Here is our target, a ParB-like nuclease domain-containing protein from Nitrobacteraceae: MITVADIQKDLPDWPAGVIEPWLIEFANDPGMGWPPPEPYGNHRWGRLLGQRPISWWRDVTWTLEKTDCGIDGLTPKAKADVMDIRKEMEGGKPDPTTKRRWDNLFRYVLNDGSFPVSPVVMRRPEGLSPIDGTHRLAVLSGLRLLPEAAFAAKKLAKPSNEQDVWMGKHKDRELPCAP

And here is our starting minibinder, 72 residues long: MKRRSIRKYLRRIIVGEDNKEVVRSLLRFILRQLSYLAEIPDEDEDEEDNEILRELIEVVEEELRLLDEDEE

Modelled complex:
Amino acid sequence: MITVADIQKDLPDWPAGVIEPWLIEFANDPGMGWPPPEPYGNHRWGRLLGQRPISWWRDVTWTLEKTDCGIDGLTPKAKADVMDIRKEMEGGKPDPTTKRRWDNLFRYVLNDGSFPVSPVVMRRPEGLSPIDGTHRLAVLSGLRLLPEAAFAAKKLAKPSNEQDVWMGKHKDRELPCAP
Amino acid sequence: MKRRSIRKYLRRIIVGEDNKEVVRSLLRFILRQLSYLAEIPDEDEDEEDNEILRELIEVVEEELRLLDEDEE
């Protein structure tokens, strides 16, 4: 079983809060493992790591930041992905496990006003780009559609667009391929 | 919250959208979110609070019904 500590041998300055939600599940998938093969070729790690080698990622610094996560501030691709998730939840028939996870996330953000796990993101010229956390952003965008009075009726506050995220910045201001 | 204010709120959300399928999808999404909110138990819930959510849901359902009738 690959642990956060195992990954930190290759990414020593990376917080557990970035590694755990993004990399651990994939590292423990059959056929994946850690470290990723380099060069990636057609290996799934290549897409997941935006075609950048581990040495490149070693130069990324992560900061937990309160950031505007509103849908209008996302990159066009991320906004489209959020809208696809919202449309699927309304018009599609997701399997029961997927629906249960969505509902639990929705209820968590509704009650707490914040994400249970901070998204992993980078700032692109065209907007905020989630590496991990698109479903959390979709849930927030849905809650933001409701009027203040709806939340007040349940003695809750409307969740803010300002949310804690893990913001990544490469030392040379370079970016990976968009997810 | 009065029905007039609720309809004004909904119009602001859908302003500039002339595709009925997009409007229907958005209204159904809003209705689902309101239903999740209404399912939350509230030990201190009073009659006025229940009325606010009920009216929101009813207005959204009415708008969906009117949208469907225009198609027929």

The site on the target is mostly helical. Arg86 and Glu90 lie at one end, near Trp102 and Phe106. Then come Leu145, Leu146 and Pro147, followed by several alanines, Lys154 and Lys155. Every structure and binding verdict here comes from computation, not experiment.

Each design edits the best binder so far, which I'll call the template.

## Design 1: position 28

We begin in the binder's second helix with arginine 28 to tyrosine. The arginine rests against target Glu90. Should this edit be adopted, the target is predicted to be held more weakly. Tyrosine hardly reaches Glu90, and losing a positive charge beside that acid may be the cost.

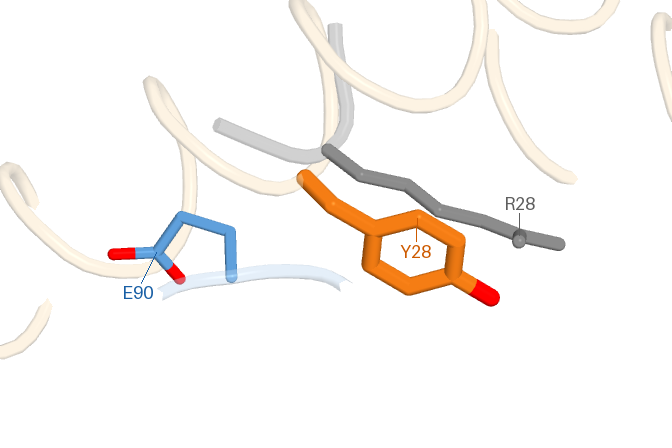
Arginine 28 to tyrosine beside Glu90, with the old side chain gray, the new orange and target residues blue. Here and below, any dashes link polar atoms that lie close in one sampled model; the text goes by what most predictions agree on, which may be fewer bonds.

## Design 2: position 34

Next is leucine 34 to histidine, where the leucine meets target Leu146. If I had to sum up the prediction in a word, it'd be worse. Histidine only grazes Leu146, and its polar ring probably suits that greasy neighbor poorly.

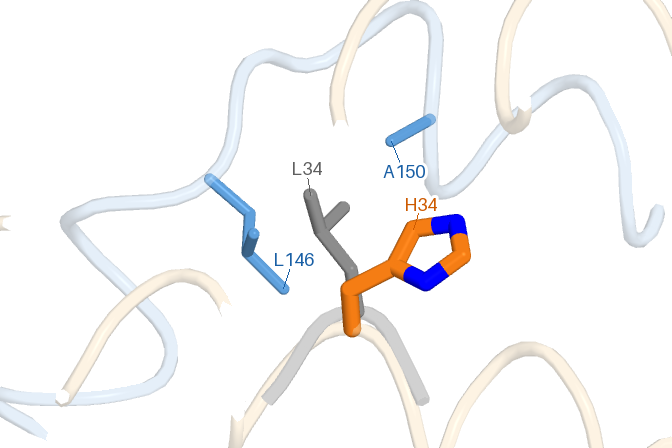
Leucine 34 to histidine, with target Leu146 and Ala150.

## Design 3: positions 28 and 37

Now arginine 28 to tyrosine comes with leucine 37 to alanine. The arginine touches target Glu90, the leucine Leu110, Ala150 and Lys154. Compared with the template, this binder shows a large loss of predicted affinity. No reliable bound arrangement emerges. The tyrosine alone costs less, which suggests Leu37's bulk matters.

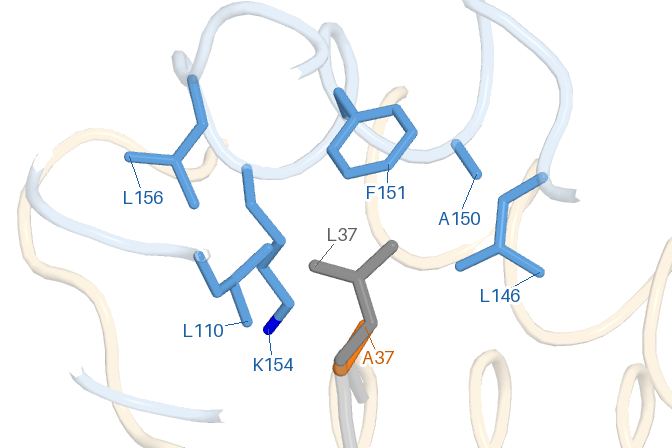
Leucine 37 to alanine, overlaid on the template's pose, with target Leu110, Ala150 and Lys154.

## Design 4: positions 33 and 53

Here we have glutamine 33 to isoleucine and, in the third helix, leucine 53 to tryptophan. The glutamine touches target Phe106 and Leu146, the leucine Ala150, Ala153 and Lys154. Variant versus template on predicted binding: advantage to the template. Both replacements keep those partners, and isoleucine adds Leu143. Binder Ile52 loses target Ala149, perhaps displaced by the bulky tryptophan, but we can't separate the edits.

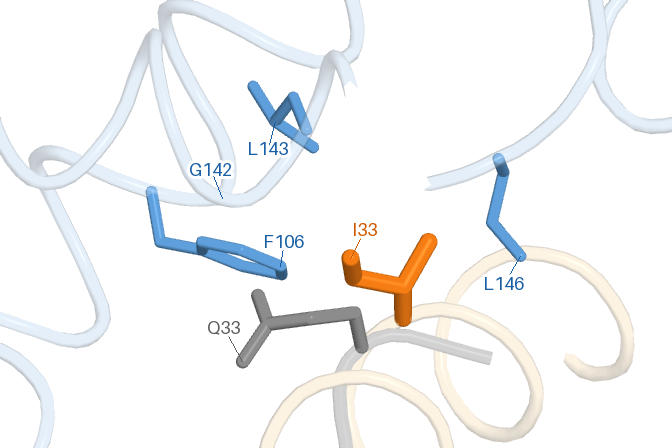
Glutamine 33 to isoleucine, with target Phe106, Leu143 and Leu146.

## Design 5: positions 39 and 53

Consider glutamate 39 to histidine with leucine 53 to arginine. The glutamate only brushes target Arg107, while the leucine covers Ala150, Ala153 and Lys154. Taken together, the edits appear to strongly disfavor binding in the model. The binder can't be placed with confidence. I suspect the arginine, a positive charge next to Lys154, though it isn't tested alone.

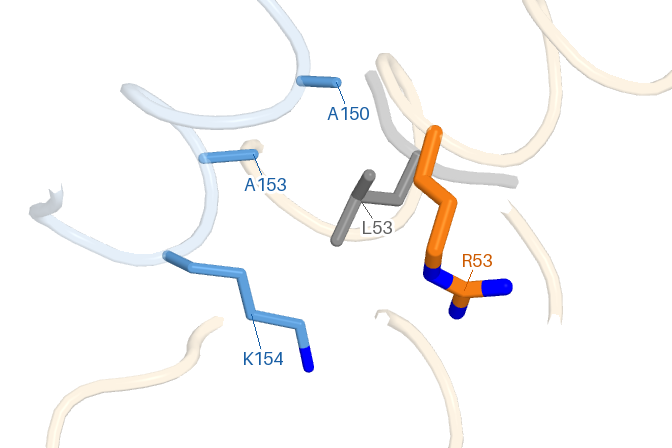
Leucine 53 to arginine, with target Ala150, Ala153 and Lys154.

## Design 6: position 52

Now take isoleucine 52 to alanine, where the isoleucine touches target Ala149. The predicted grip neither tightens nor loosens appreciably. Alanine makes no lasting contact, so this looks like a dispensable edge of the interface. We keep the template.

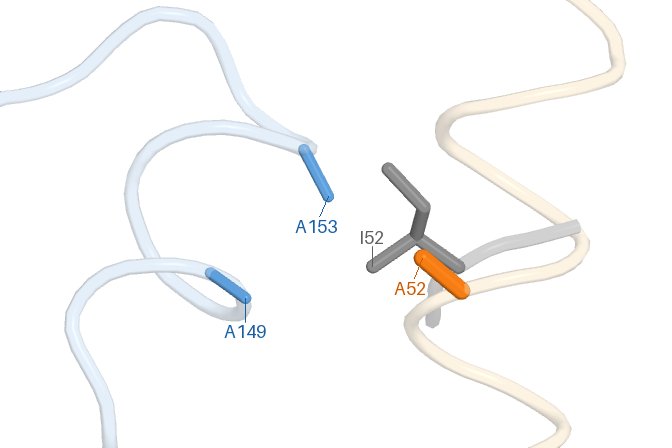
Isoleucine 52 to alanine, with target Ala149 and Ala153.

## Design 7: positions 9 and 37

This design combines tyrosine 9 to phenylalanine, in the first helix, with leucine 37 to glutamate. The tyrosine lies along target Leu145 through Pro147 and hydrogen-bonds to Leu145's backbone; the leucine meets Leu110, Ala150 and Lys154. Should these edits be adopted, we expect the target to be held far more weakly. There is no trustworthy complex to inspect. Removing the hydroxyl or burying a charge could each be responsible.

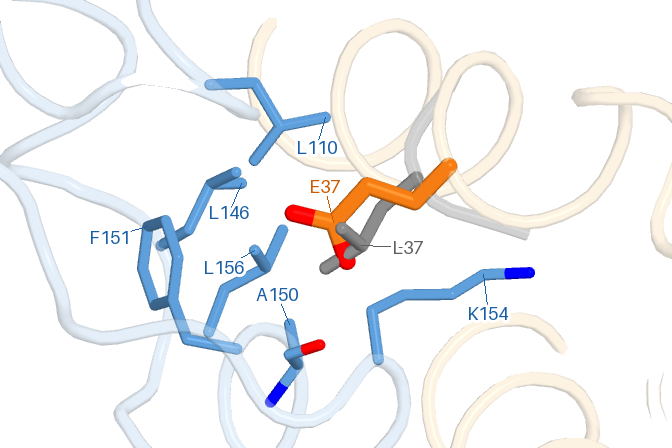
Leucine 37 to glutamate, with target Leu110, Ala150 and Lys154.

## Design 8: position 36

Next, tyrosine 36 to alanine. This second-helix tyrosine lies against target Asp103 and Phe106 and hydrogen-bonds to the aspartate. In a couple of words, the prediction is much better. Alanine retains only Phe106, while binder Met1 and Arg32 pick up target Pro147 and Glu90. Those contacts also appear in losing designs, so they hardly explain it. Perhaps the ring keeps the helix from settling. This becomes our template.

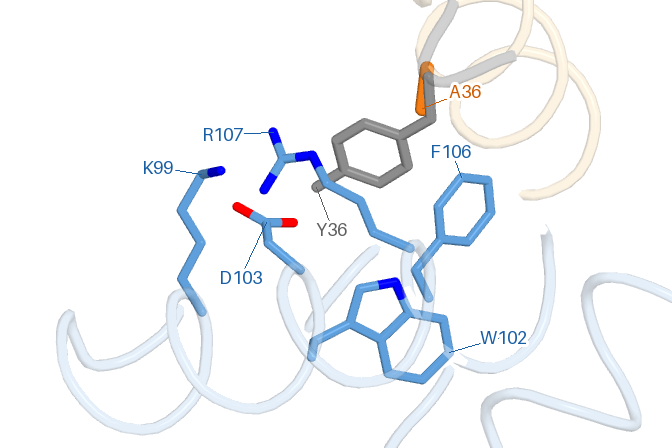
Tyrosine 36 to alanine, with target Asp103 and Phe106.

## Design 9: position 26

With Ala36 in place, we try leucine 26 to alanine. The leucine leans on target Leu145. Relative to the template, computed affinity falls sharply. Alanine has no stable partner on the target, and is probably too short to cover Leu145.

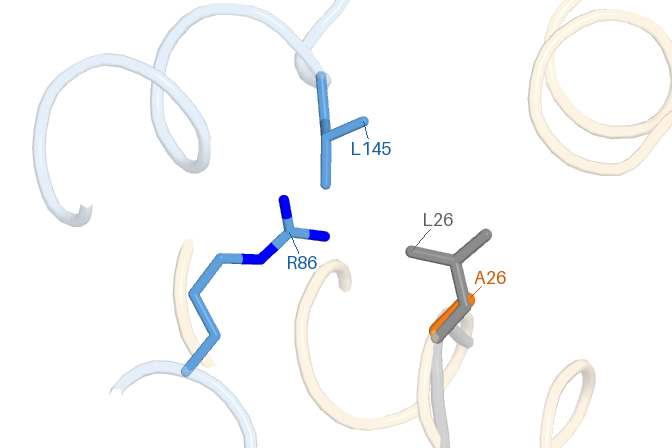
Leucine 26 to alanine, with target Arg86 and Leu145.

## Design 10: positions 9 and 49

Here are tyrosine 9 to histidine and aspartate 49 to glutamate. The tyrosine now hydrogen-bonds to the backbones of target Leu145 and Leu146, lying against both and Pro147. The aspartate touches Ala153 and pairs with Lys155. Against the template, the predicted advantage goes to the template, by a wide margin. Glutamate preserves the aspartate's contacts, but histidine keeps only Pro147 and the bond to Leu145. That points toward position 9, without isolating it.

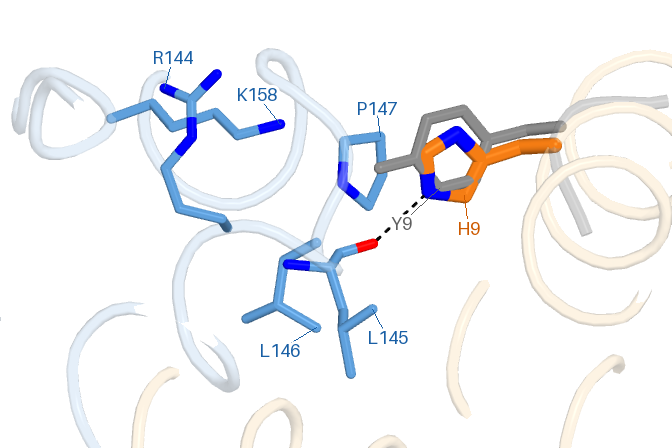
Tyrosine 9 to histidine, with target Leu145, Leu146 and Pro147.

## Design 11: position 34

Now leucine 34 to serine, again opposite target Leu146. Taken on its own, this edit appears to weaken modelled binding greatly. Serine, like histidine, scarcely touches Leu146, so the position seems to need a sizable nonpolar side chain.

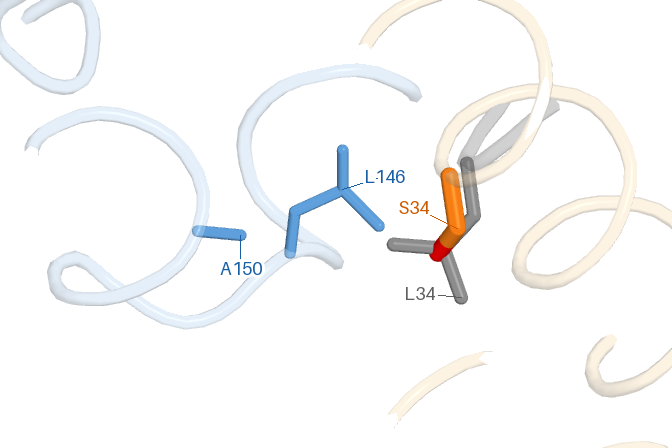
Leucine 34 to serine, with target Leu146 and Ala150.

## Design 12: position 29

We turn to phenylalanine 29 to tyrosine. This ring nestles among target Arg86, Glu90, Trp102, Gly142 and Leu145. The predicted grip loosens dramatically. Tyrosine holds on to just Arg86 and Gly142, suggesting the pocket can't accommodate a hydroxyl on a rigid ring.

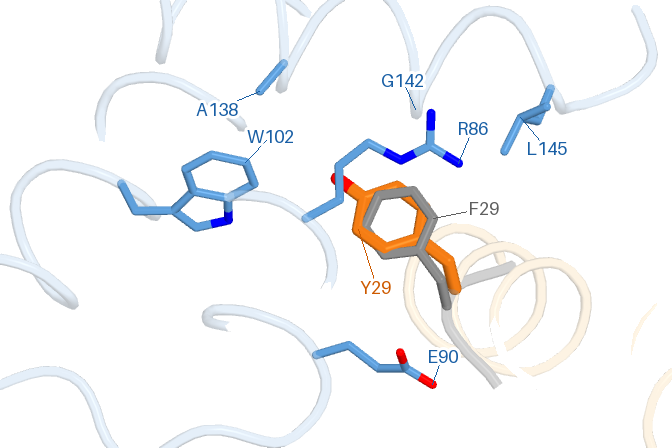
Phenylalanine 29 to tyrosine, with target Arg86, Glu90, Trp102, Gly142 and Leu145.

## Design 13: positions 13 and 26

Next come isoleucine 13 to lysine and leucine 26 to glutamate. The isoleucine skims target Leu145, and the leucine presses against it. Should we adopt both, the expected hold is weaker. Glutamate trades Leu145 for a salt bridge with Arg86. Lysine reaches Leu145 and Arg144's backbone, but sits near the target's like-charged Lys158. The new contacts may only partly repay the lost leucine.

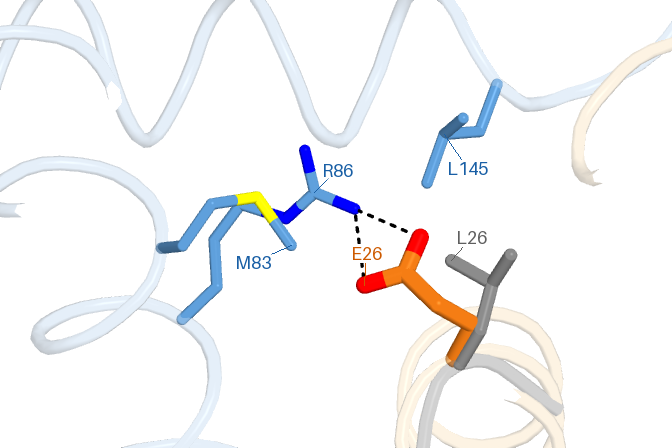
Leucine 26 to glutamate, with target Arg86 and Leu145.

## Design 14: positions 29 and 32

Now phenylalanine 29 to methionine, with arginine 32 to methionine. The phenylalanine fills the pocket by target Trp102; the arginine touches Glu90 and hydrogen-bonds to its backbone. My one-word summary of the prediction is better. Met29 retains all the ring's partners, and Met32 lies against target Met89 and Trp102. Flexible, nonpolar chains may fit this surface more closely, though the credit belongs to the pair. Both join the template.

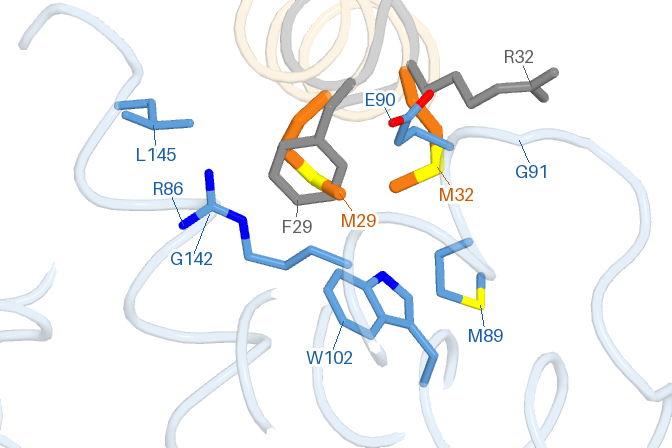
Phenylalanine 29 and arginine 32 to methionine, with target Met89, Glu90 and Trp102.

## Design 15: positions 45 and 53

This design has glutamate 45 to aspartate, in a loop, and leucine 53 to isoleucine. The glutamate pairs with target Lys154; the leucine touches Ala150, Ala153 and Lys154. Compared with the template, it loses predicted affinity. Aspartate switches to Lys155, which binder Asp42 gives up, and isoleucine loses Ala150. Either shorter reach or altered branching could be the cause.

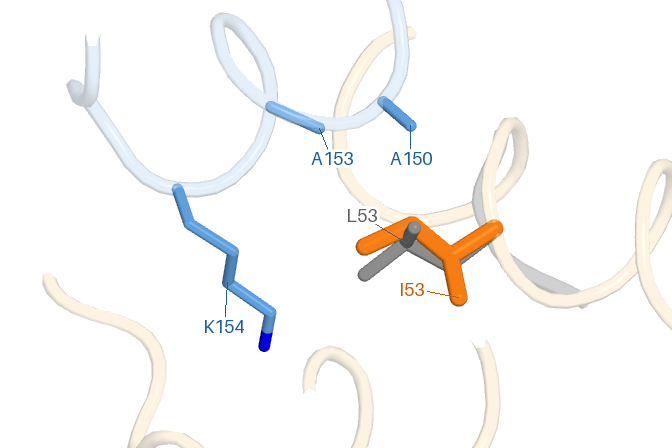
Leucine 53 to isoleucine, with target Ala150, Ala153 and Lys154.

## Design 16: position 56

Take leucine 56 to methionine, where the leucine touches target Pro147 and Ala150. Variant versus template: roughly a predicted tie. Methionine keeps both and adds Ala149, which binder Ile52 loses, so the exchange looks even. The template stays.

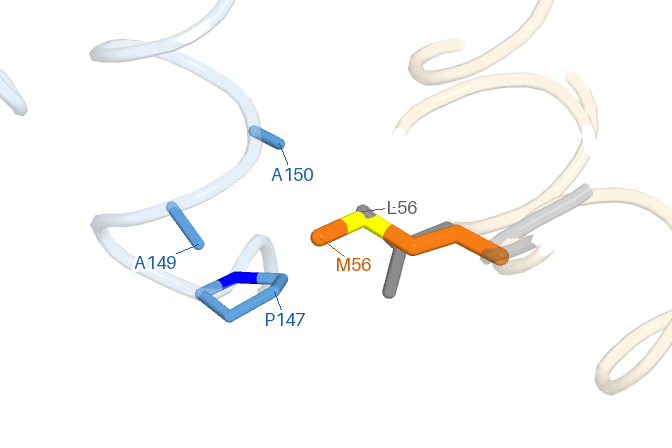
Leucine 56 to methionine, with target Pro147, Ala149 and Ala150.

## What the target wants

The best binder overall is design 14, carrying tyrosine 36 to alanine, phenylalanine 29 to methionine and arginine 32 to methionine. It is predicted to bind far better than the start, with a confidently modelled interface: MKRRSIRKYLRRIIVGEDNKEVVRSLLRMILMQLSALAEIPDEDEDEEDNEILRELIEVVEEELRLLDEDEE

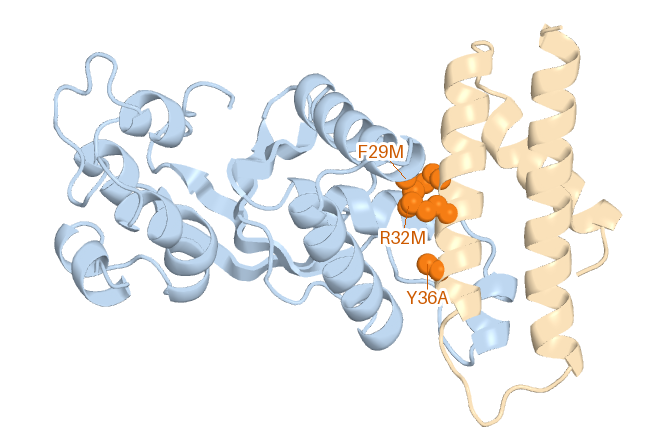
The final complex, target pale blue and binder pale orange, with changed side chains as orange spheres.

The predictions favor a nonpolar core, with binder Leu26 and Leu34 covering target Leu145 and Leu146. They also favor keeping binder Tyr9, Leu37 and Leu53, though that evidence comes from paired edits. Near target Trp102 and Phe106, they prefer methionines at binder positions 29 and 32 and a small alanine at 36. At the edges, the best model retains binder Arg28 by target Glu90, and acidic side chains by Lys154 and Lys155. Binder positions 52 and 56 tolerate the nonpolar swaps tried.

What they warn against is tyrosine at binder positions 28, 29 or 36, and shrinking the core leucines or making them polar.